# Interface edits in a nanobody against YhbY

The target is the bacterial ribosome assembly RNA-binding protein YhbY: MLSGKRRAELRSEAHHLSSSVHVGHSGLTSALIKSLDDSIRTHELVKVQLGKQMEMTARDAAAALAKATRSNVVQVIGKTVTLYRENPELKKKRERKATQD

The starting nanobody, numbered sequentially like the target, is: QVQLVETGGGLVQPGGSLRLSCTASGFDIIFSRMNWVRQAPGKGLEWLSGINGFTGKTSYADSVKGRFTISRDNAKNTLYLQMNSLQPDDTAVYFCAFGPLLLGGRDLGYLQYWGQGTQVTVSS

Structure prediction before any mutation:
């Protein structure tokens, strides 16, 4: 569960992101879940564009996507969902670089 | 690999009841729209009922509304169809079929995974 402070930081970072994953006419497929999970693993913070033809609310879709990828919903704006999952290996790499001036 | 296995079919007298089960493996049913579809002898496929795995919202074809009840058990990864007041024209092979969670579930062309089918015969 993200703290309110952390969520606000992530929303600020997401402000300039372009949607990198699009939910197409096939909906939530195994391929989409795999692609989204790979993107989140690599980038941690990912913006998803939902299709206009959905038969779920954007909030329910965001919850389903977050559950499928074990990530957190940062925000839902219209048909755009921002997801976050920290990657411990990327965190370790950032911490090592920070100490190796 | 996703696999769907139907069970519970059989021979029943008119007015009787049966409960069909569809157990999924290789995929968590909460991420799917789940459906029951049947094919009577010499006929095309007929959509009967659907349930959204995440929200639990259900829908029914007019031909079975009030007699059939769709449900699921997420812990057992299993979809159910309770069929009551069965009549001879309910005789068919019954399939479970799963489609995308985020789109409408009635279009048979979107159903990606199908079980092998289970025979239901309603006869005196």

All structures and binding effects described here are computed, and none is measured.

1. The first mutant carries L103R/G104H in CDR3. In the starting design, binder Leu103 rests against target His25, Ser26, Gly27 and Gln53, while binder Gly104 only grazes target Glu55. L103R/G104H is predicted to weaken binding greatly. The mutant cannot be placed reliably on the target, so its contacts are unknown. Two large polar side chains may crowd the target's loops, though their effects cannot be separated. The starting design remains the current lead.

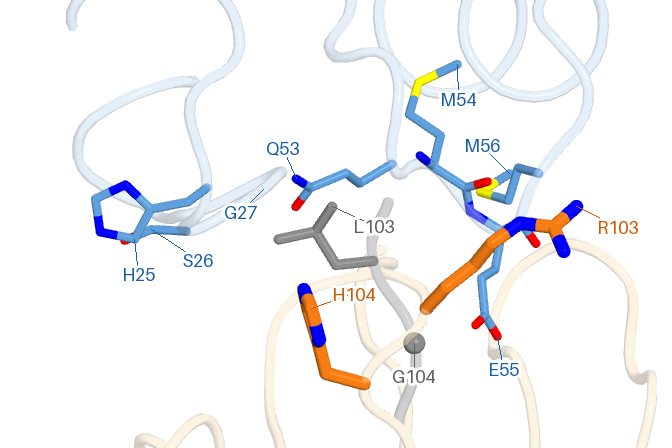
L103R/G104H is laid onto the starting pose near target His25, Ser26, Gln53 and Glu55, with old side chains gray, new ones orange and target residues blue. Here and below, any dashes link polar atoms that lie close in one sampled model; the text goes by what most predictions agree on, which may be fewer bonds.

2. L102G/G104P also alters CDR3. Binder Leu102 lies against target Val23, Leu28, Met56 and Ala61 and shares a backbone hydrogen bond with target Glu55, which binder Gly104 just reaches. The binder bearing L102G/G104P is predicted to hold the target better than the current lead, and both edits are carried forward. Gly102 keeps the backbone bond, and Pro104 now sits against Glu55. Binder Pro100 gains contact with target Thr29, and binder Leu101 forms a backbone hydrogen bond with target Leu28, while binder Leu103 leaves target His25. Flexible glycine and rigid proline may together favor a better-fitting loop shape, but neither can be credited alone.

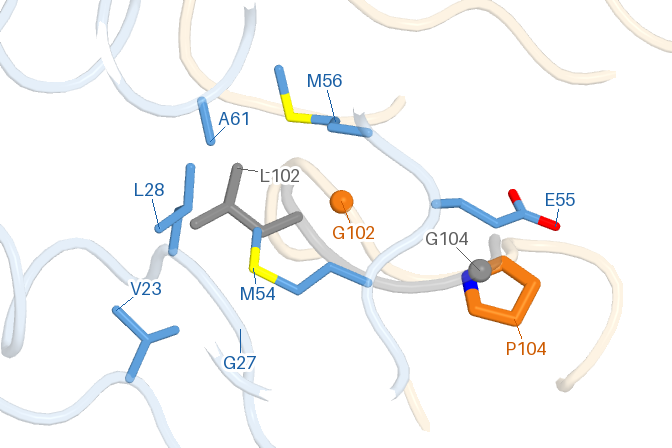
L102G/G104P is shown with target Val23, Leu28, Glu55, Met56 and Ala61.

3. L101Y/Y110G enlarges one CDR3 side chain and removes another. Binder Leu101 meets target Leu28 through close contact and a backbone hydrogen bond, and binder Tyr110 brushes target His25. Versus the current lead, L101Y/Y110G is predicted to bind far worse and is dropped. No dependable complex emerges. Tyrosine may be too large beside Leu28, or losing the Tyr110 ring may loosen CDR3.

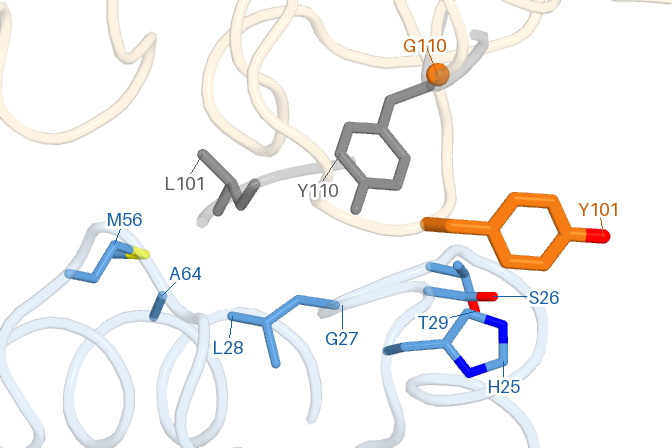
L101Y/Y110G is laid onto the earlier pose near target His25, Ser26, Leu28 and Met56.

4. F31L replaces a CDR1 ring that lies on Lys67 and Ala68 of a target helix. This edit leaves predicted binding about as it is, and the current lead keeps Phe31. Leu31 touches Ala68 but not Lys67, and binder Pro100 loses contact with target Ser26. A hydrophobic side chain that reaches Ala68 seems sufficient here, whether or not it is aromatic.

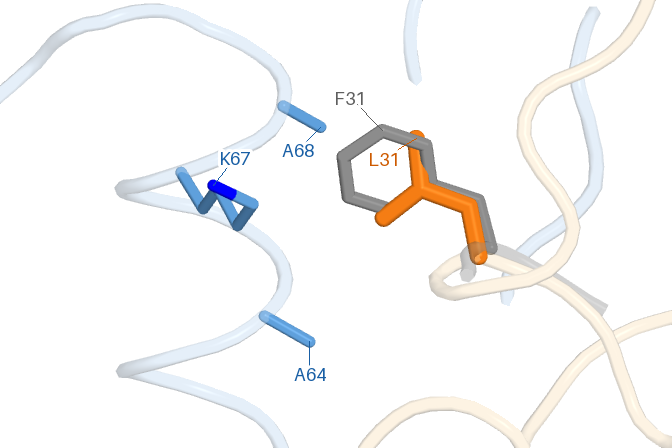
F31L is shown with target Ala64, Lys67 and Ala68.

5. S32D changes a CDR1 serine that has no steady contact with the target. The binder bearing S32D is predicted to attach far less well than the current lead, so Ser32 stays. The mutant's position on the target is uncertain, and contacts do not explain the loss. A negative charge here might disturb the binder's own loops.

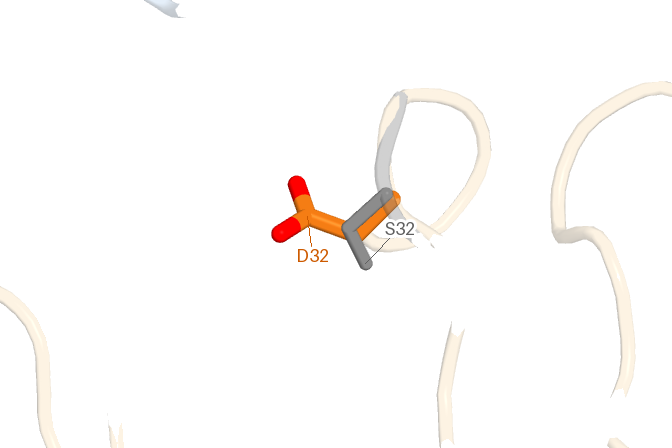
S32D is shown with no target residue close enough to be drawn.

6. F54N/L103Y spans CDR2 and CDR3. Binder Phe54 covers target Ala63, Ala64 and Lys67 on the helix, and binder Leu103 touches target Ser26 and Gly27. Versus the current lead, the pair gives far worse computed binding and is not kept. The new contacts cannot be assigned with confidence. Small, polar asparagine is probably a poor cover for the alanine methyl groups, and tyrosine may crowd the target loop, so either edit could be responsible.

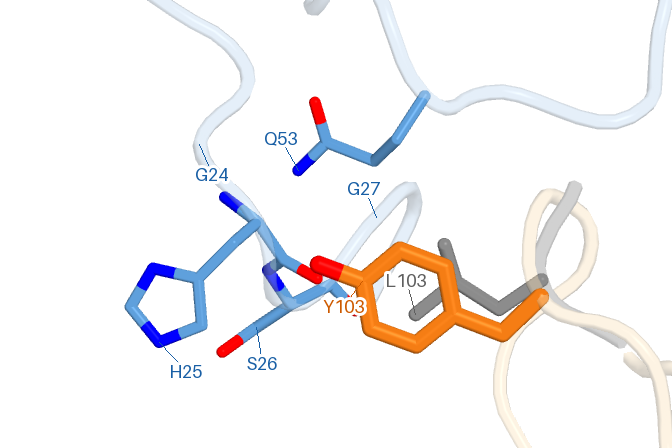
L103Y is laid onto the earlier pose near target His25, Ser26, Gly27 and Gln53.

7. T55K puts lysine in CDR2, where binder Thr55 rests against target Asp60. The edit is predicted to weaken binding sharply, and Thr55 is retained. No reliable bound arrangement is found, so there is no evidence of a salt bridge to Asp60. The site may suit a short side chain, and a nearby opposite charge does not ensure that a long one can fit.

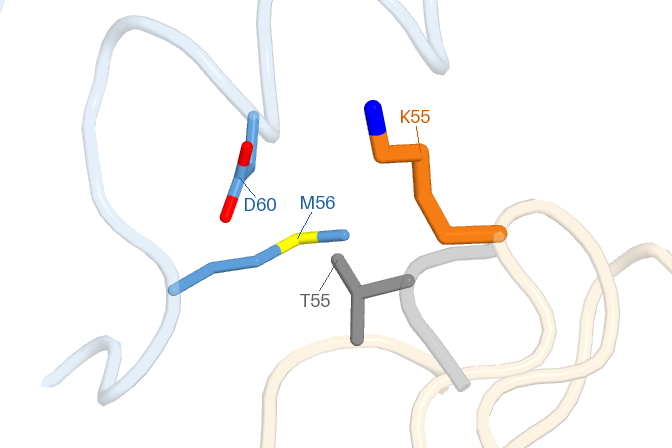
T55K is shown with target Met56 and Asp60.

8. L101Y/G102W places adjacent aromatic residues in CDR3. Binder Leu101 touches target Leu28 and bonds to its backbone, while binder Gly102 bonds to the backbone of target Glu55. The binder bearing L101Y/G102W is expected to hold the target far more weakly than the current lead and is set aside. Its placement is unresolved. The rings may keep the two backbones apart. Tyr101 is shared with mutant 3, but in neither case is its effect isolated.

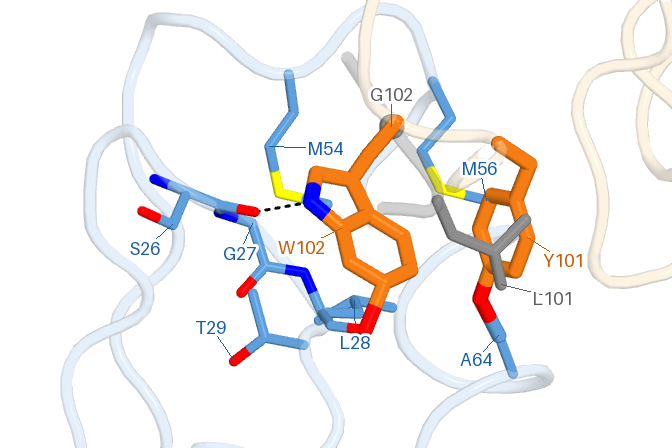
L101Y/G102W is shown with target Gly27, Leu28, Met54 and Met56.

9. I30E introduces an acidic residue in CDR1, where binder Ile30 leans on target Lys67. Versus the current lead, I30E is predicted to bind better, and it is carried forward. Glu30 preserves the contact with Lys67 and adds a salt bridge, although the backbone bond between binder Leu101 and target Leu28 is lost. The gain probably arises because glutamate can lie along the lysine's hydrocarbon stem while pairing with its charged tip.

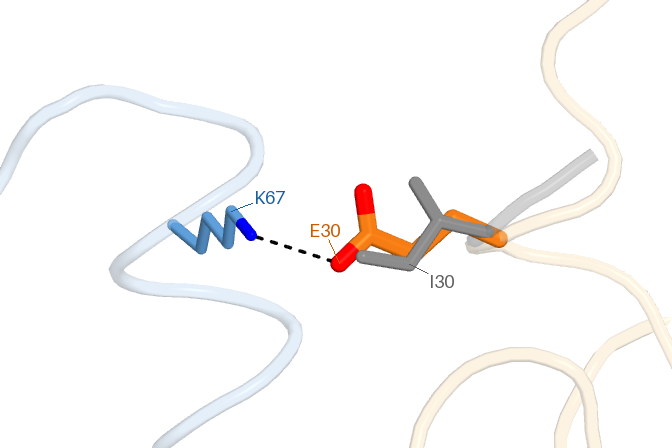
I30E is shown with target Lys67.

10. F54M exchanges the CDR2 ring over target Ala63, Ala64 and Lys67 for a flexible hydrophobic chain. The edit greatly weakens modelled binding, so Phe54 stays. The mutant has no well-defined position on the target. Hydrophobic character alone appears insufficient, and a flat, rigid ring may be needed to cover the shallow alanine surface. That reading also fits the asparagine in mutant 6.

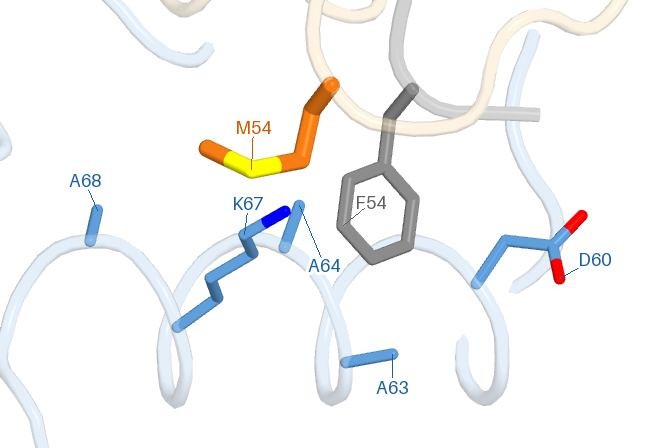
F54M is shown with target Asp60, Ala63, Ala64 and Lys67.

11. L103G removes a CDR3 side chain that touches target Ser26, Gly27 and Gln53. The binder bearing L103G is predicted to stick better than the current lead and takes its place. Gly103 only skims target His25, Ser26, Gly27 and Glu55, but other residues engage. Binder Leu101 regains its backbone bond with target Leu28, the backbone of binder Gly105 bonds to target Glu55, and binder Tyr110 settles against target His25. Binder Pro100 and Pro104 give up contacts with target Gly27 and Glu55, respectively. Glycine probably gives the loop room and freedom to trade side-chain contact for backbone hydrogen bonds.

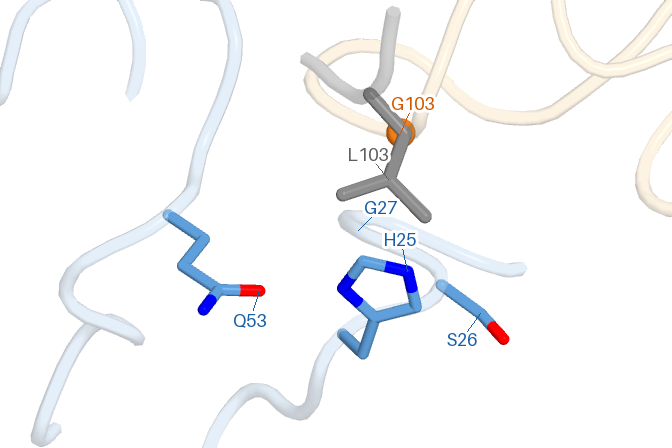
L103G is shown with target His25, Ser26, Gly27 and Gln53.

12. G102I/Y110T changes two parts of CDR3. Binder Gly102 shares a backbone bond with target Glu55, while binder Tyr110 lies against target His25 and Ser26 and hydrogen-bonds to the histidine. Versus the current lead, G102I/Y110T is predicted to bind worse and is not adopted. Ile102 reaches target Val23, Leu28, Met54, Ala61 and Leu65, and its backbone bonds to Leu28 instead of Glu55. Thr110 makes no lasting contact. Binder Leu101 and Gly105 lose their hydrogen bonds to the target, and binder Pro100 trades target Thr29 for Gly27. The added hydrophobic contact apparently fails to offset the rearranged loop and missing ring, though each edit's share is unknown.

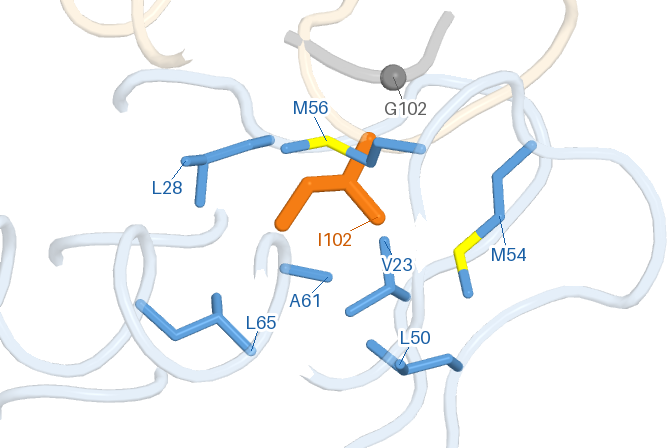
G102I is shown with target Val23, Leu28, Met54, Ala61 and Leu65.

13. E30D/P104Y shortens the CDR1 acid paired with target Lys67 and replaces the CDR3 proline that now rests on target His25. Together the edits are predicted to weaken binding greatly, and neither is kept. Asp30 retains the salt bridge but no longer lies along Lys67, and Tyr104 contacts target Glu55. Binder Phe31 and Phe54 also lose Lys67, while Phe31 reaches target Ile33 and binder Arg33 forms a salt bridge with Glu55. Looser packing around Lys67 or loss of proline's constraint on the loop could account for the decline.

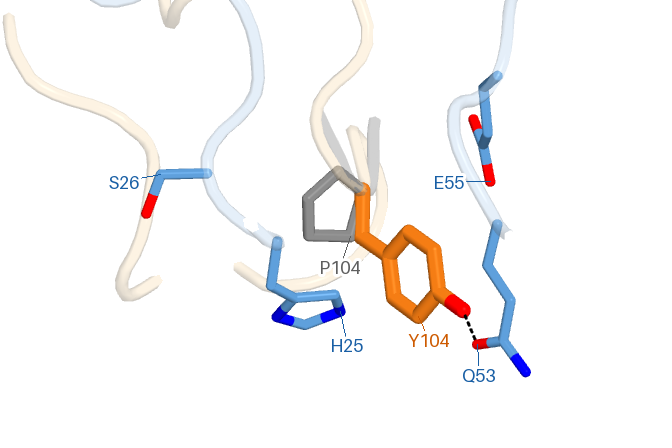
P104Y is shown with target His25, Ser26, Gln53 and Glu55.

14. G102F adds a ring at the CDR3 glycine whose backbone bonds to target Glu55. The binder bearing G102F is expected to hold the target less well than the current lead, so Gly102 stays. Phe102 keeps that bond and contacts target Val23, His25, Gly27, Leu28, Met54, Met56, Ala61 and Leu65. Binder Phe31 also gains target Leu28, and binder Arg33 engages Glu55. However, binder Leu101 loses its backbone bond with Leu28, and binder Pro100 and Tyr110 leave target Thr29 and Ser26, respectively. This single edit suggests that filling the hydrophobic pocket costs more in the fit of the surrounding loop than it returns.

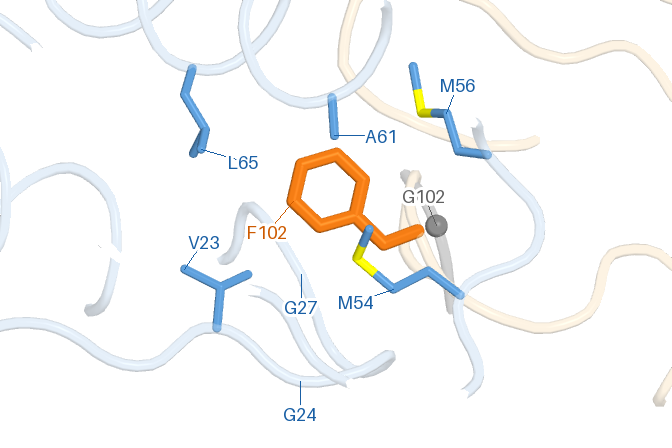
G102F is shown with target Val23, Met54, Met56, Ala61 and Leu65.

15. G102Y/P104H replaces the same glycine, bonded to target Glu55, along with the binder proline beside target His25. Versus the current lead, the pair is predicted to bind far worse and is discarded. Tyr102 touches target Leu28, Met54, Met56 and Ala61 but lacks the backbone bond, and His104 lies against target Gln53. Binder Arg33 gains a salt bridge with Glu55, while binder Tyr110 loses target Ser26. Removing both glycine and proline probably distorts the loop, and as in mutant 13, the new salt bridge does not compensate.

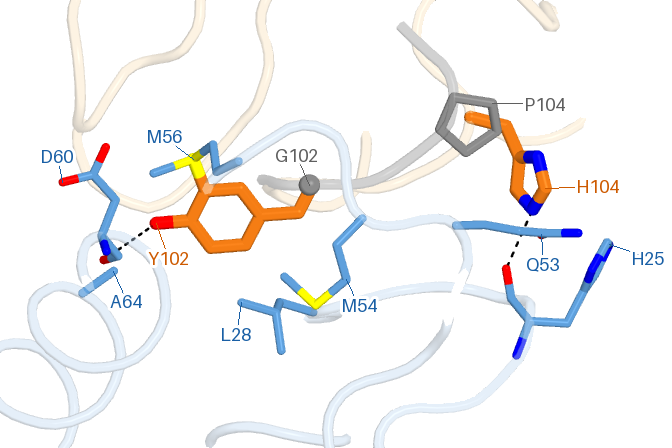
G102Y/P104H is shown with target His25, Leu28, Gln53, Met54 and Met56.

16. F31P substitutes proline for the CDR1 ring that contacts target Lys67 and Ala68. The edit weakens computed binding, and Phe31 is retained. Pro31 has no stable contact with the target. Since leucine is tolerated here and still touches Ala68, proline probably falls short of the helix, and it may also strain the CDR1 backbone.

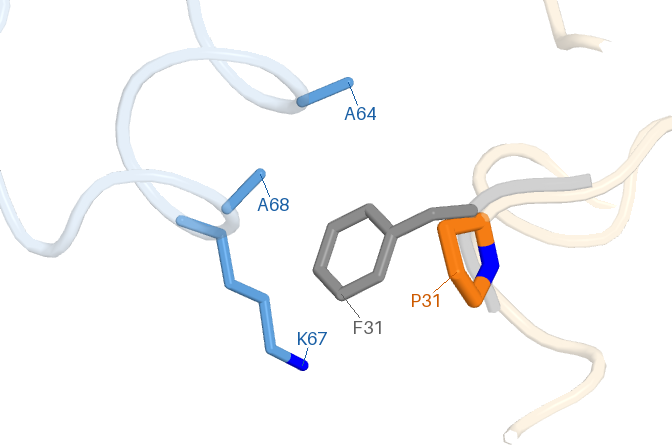
F31P is shown with target Ala64, Lys67 and Ala68.

17. G103F puts a ring on the CDR3 glycine that lightly touches target His25, Ser26, Gly27 and Glu55. The binder bearing G103F is predicted to stick less well than the current lead and is not kept. Phe103 merely brushes target His25 and Gln53. Binder Pro104 regains contact with Glu55, but binder Gly105 loses its hydrogen bond to that residue, and binder Tyr110 no longer rests on His25 and Ser26. Bulk here appears to undo part of the loop arrangement seen in mutant 11.

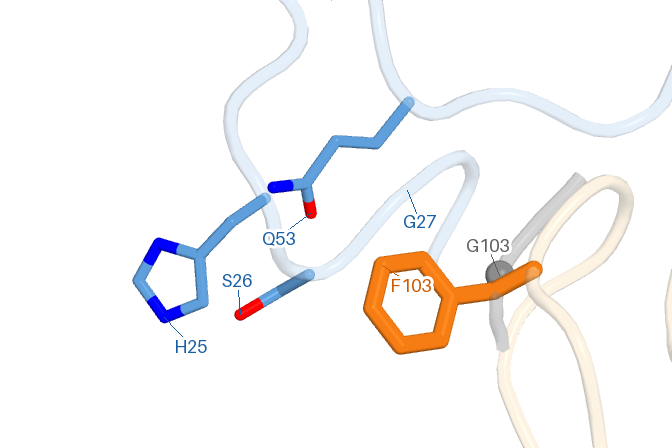
G103F is shown with target His25, Ser26, Gly27 and Gln53.

The best design overall is mutant 11, which carries I30E/L102G/L103G/G104P. It is predicted to bind far better than the starting nanobody, and its interface is modelled with confidence.

Its sequence is: QVQLVETGGGLVQPGGSLRLSCTASGFDIEFSRMNWVRQAPGKGLEWLSGINGFTGKTSYADSVKGRFTISRDNAKNTLYLQMNSLQPDDTAVYFCAFGPLGGPGRDLGYLQYWGQGTQVTVSS

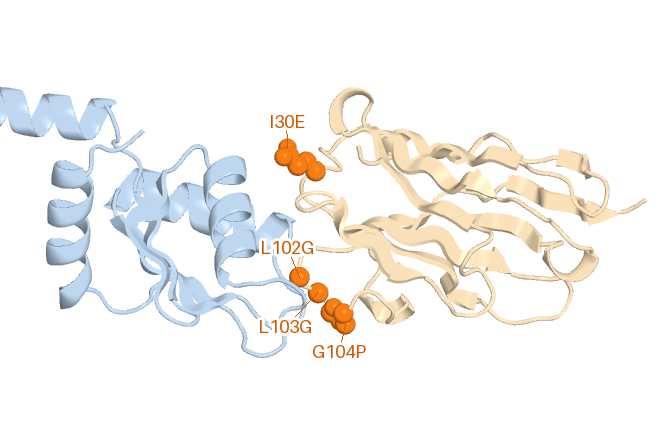
The whole final complex is shown with the target pale blue, the binder pale orange and the side chains that differ from the start as orange spheres.

Against the YhbY helix, the predictions favor a close-fitting hydrophobic cover beside a charge pair. Binder position 30 is best served by glutamate, which both lies against target Lys67 and forms a salt bridge with it. Binder position 31 needs a hydrophobic side chain that reaches target Ala68, with phenylalanine and leucine about equal. Binder position 54 favors a phenylalanine ring over target Ala63 and Ala64, and position 55 favors compact threonine over lysine beside target Asp60.

Against the target's loops, the predictions favor backbone fit over side-chain bulk. Glycines at binder positions 102 and 103, flanked by Pro100, Leu101 and Pro104, appear to let CDR3 form backbone hydrogen bonds from Leu101 to target Leu28 and from Gly102 and Gly105 to target Glu55. Binder Tyr110 adds ring contact and a hydrogen bond at target His25, although its contribution, like those of Leu101 and Pro104, is tested only in paired edits.

In the binder, the predictions disfavor large side chains at 102 and 103, proline at 31, aspartate at 32, methionine at 54 and lysine at 55. Extra hydrophobic contacts or salt bridges bring no predicted net gain in these mutants when they come at the expense of the way CDR3 sits on the target.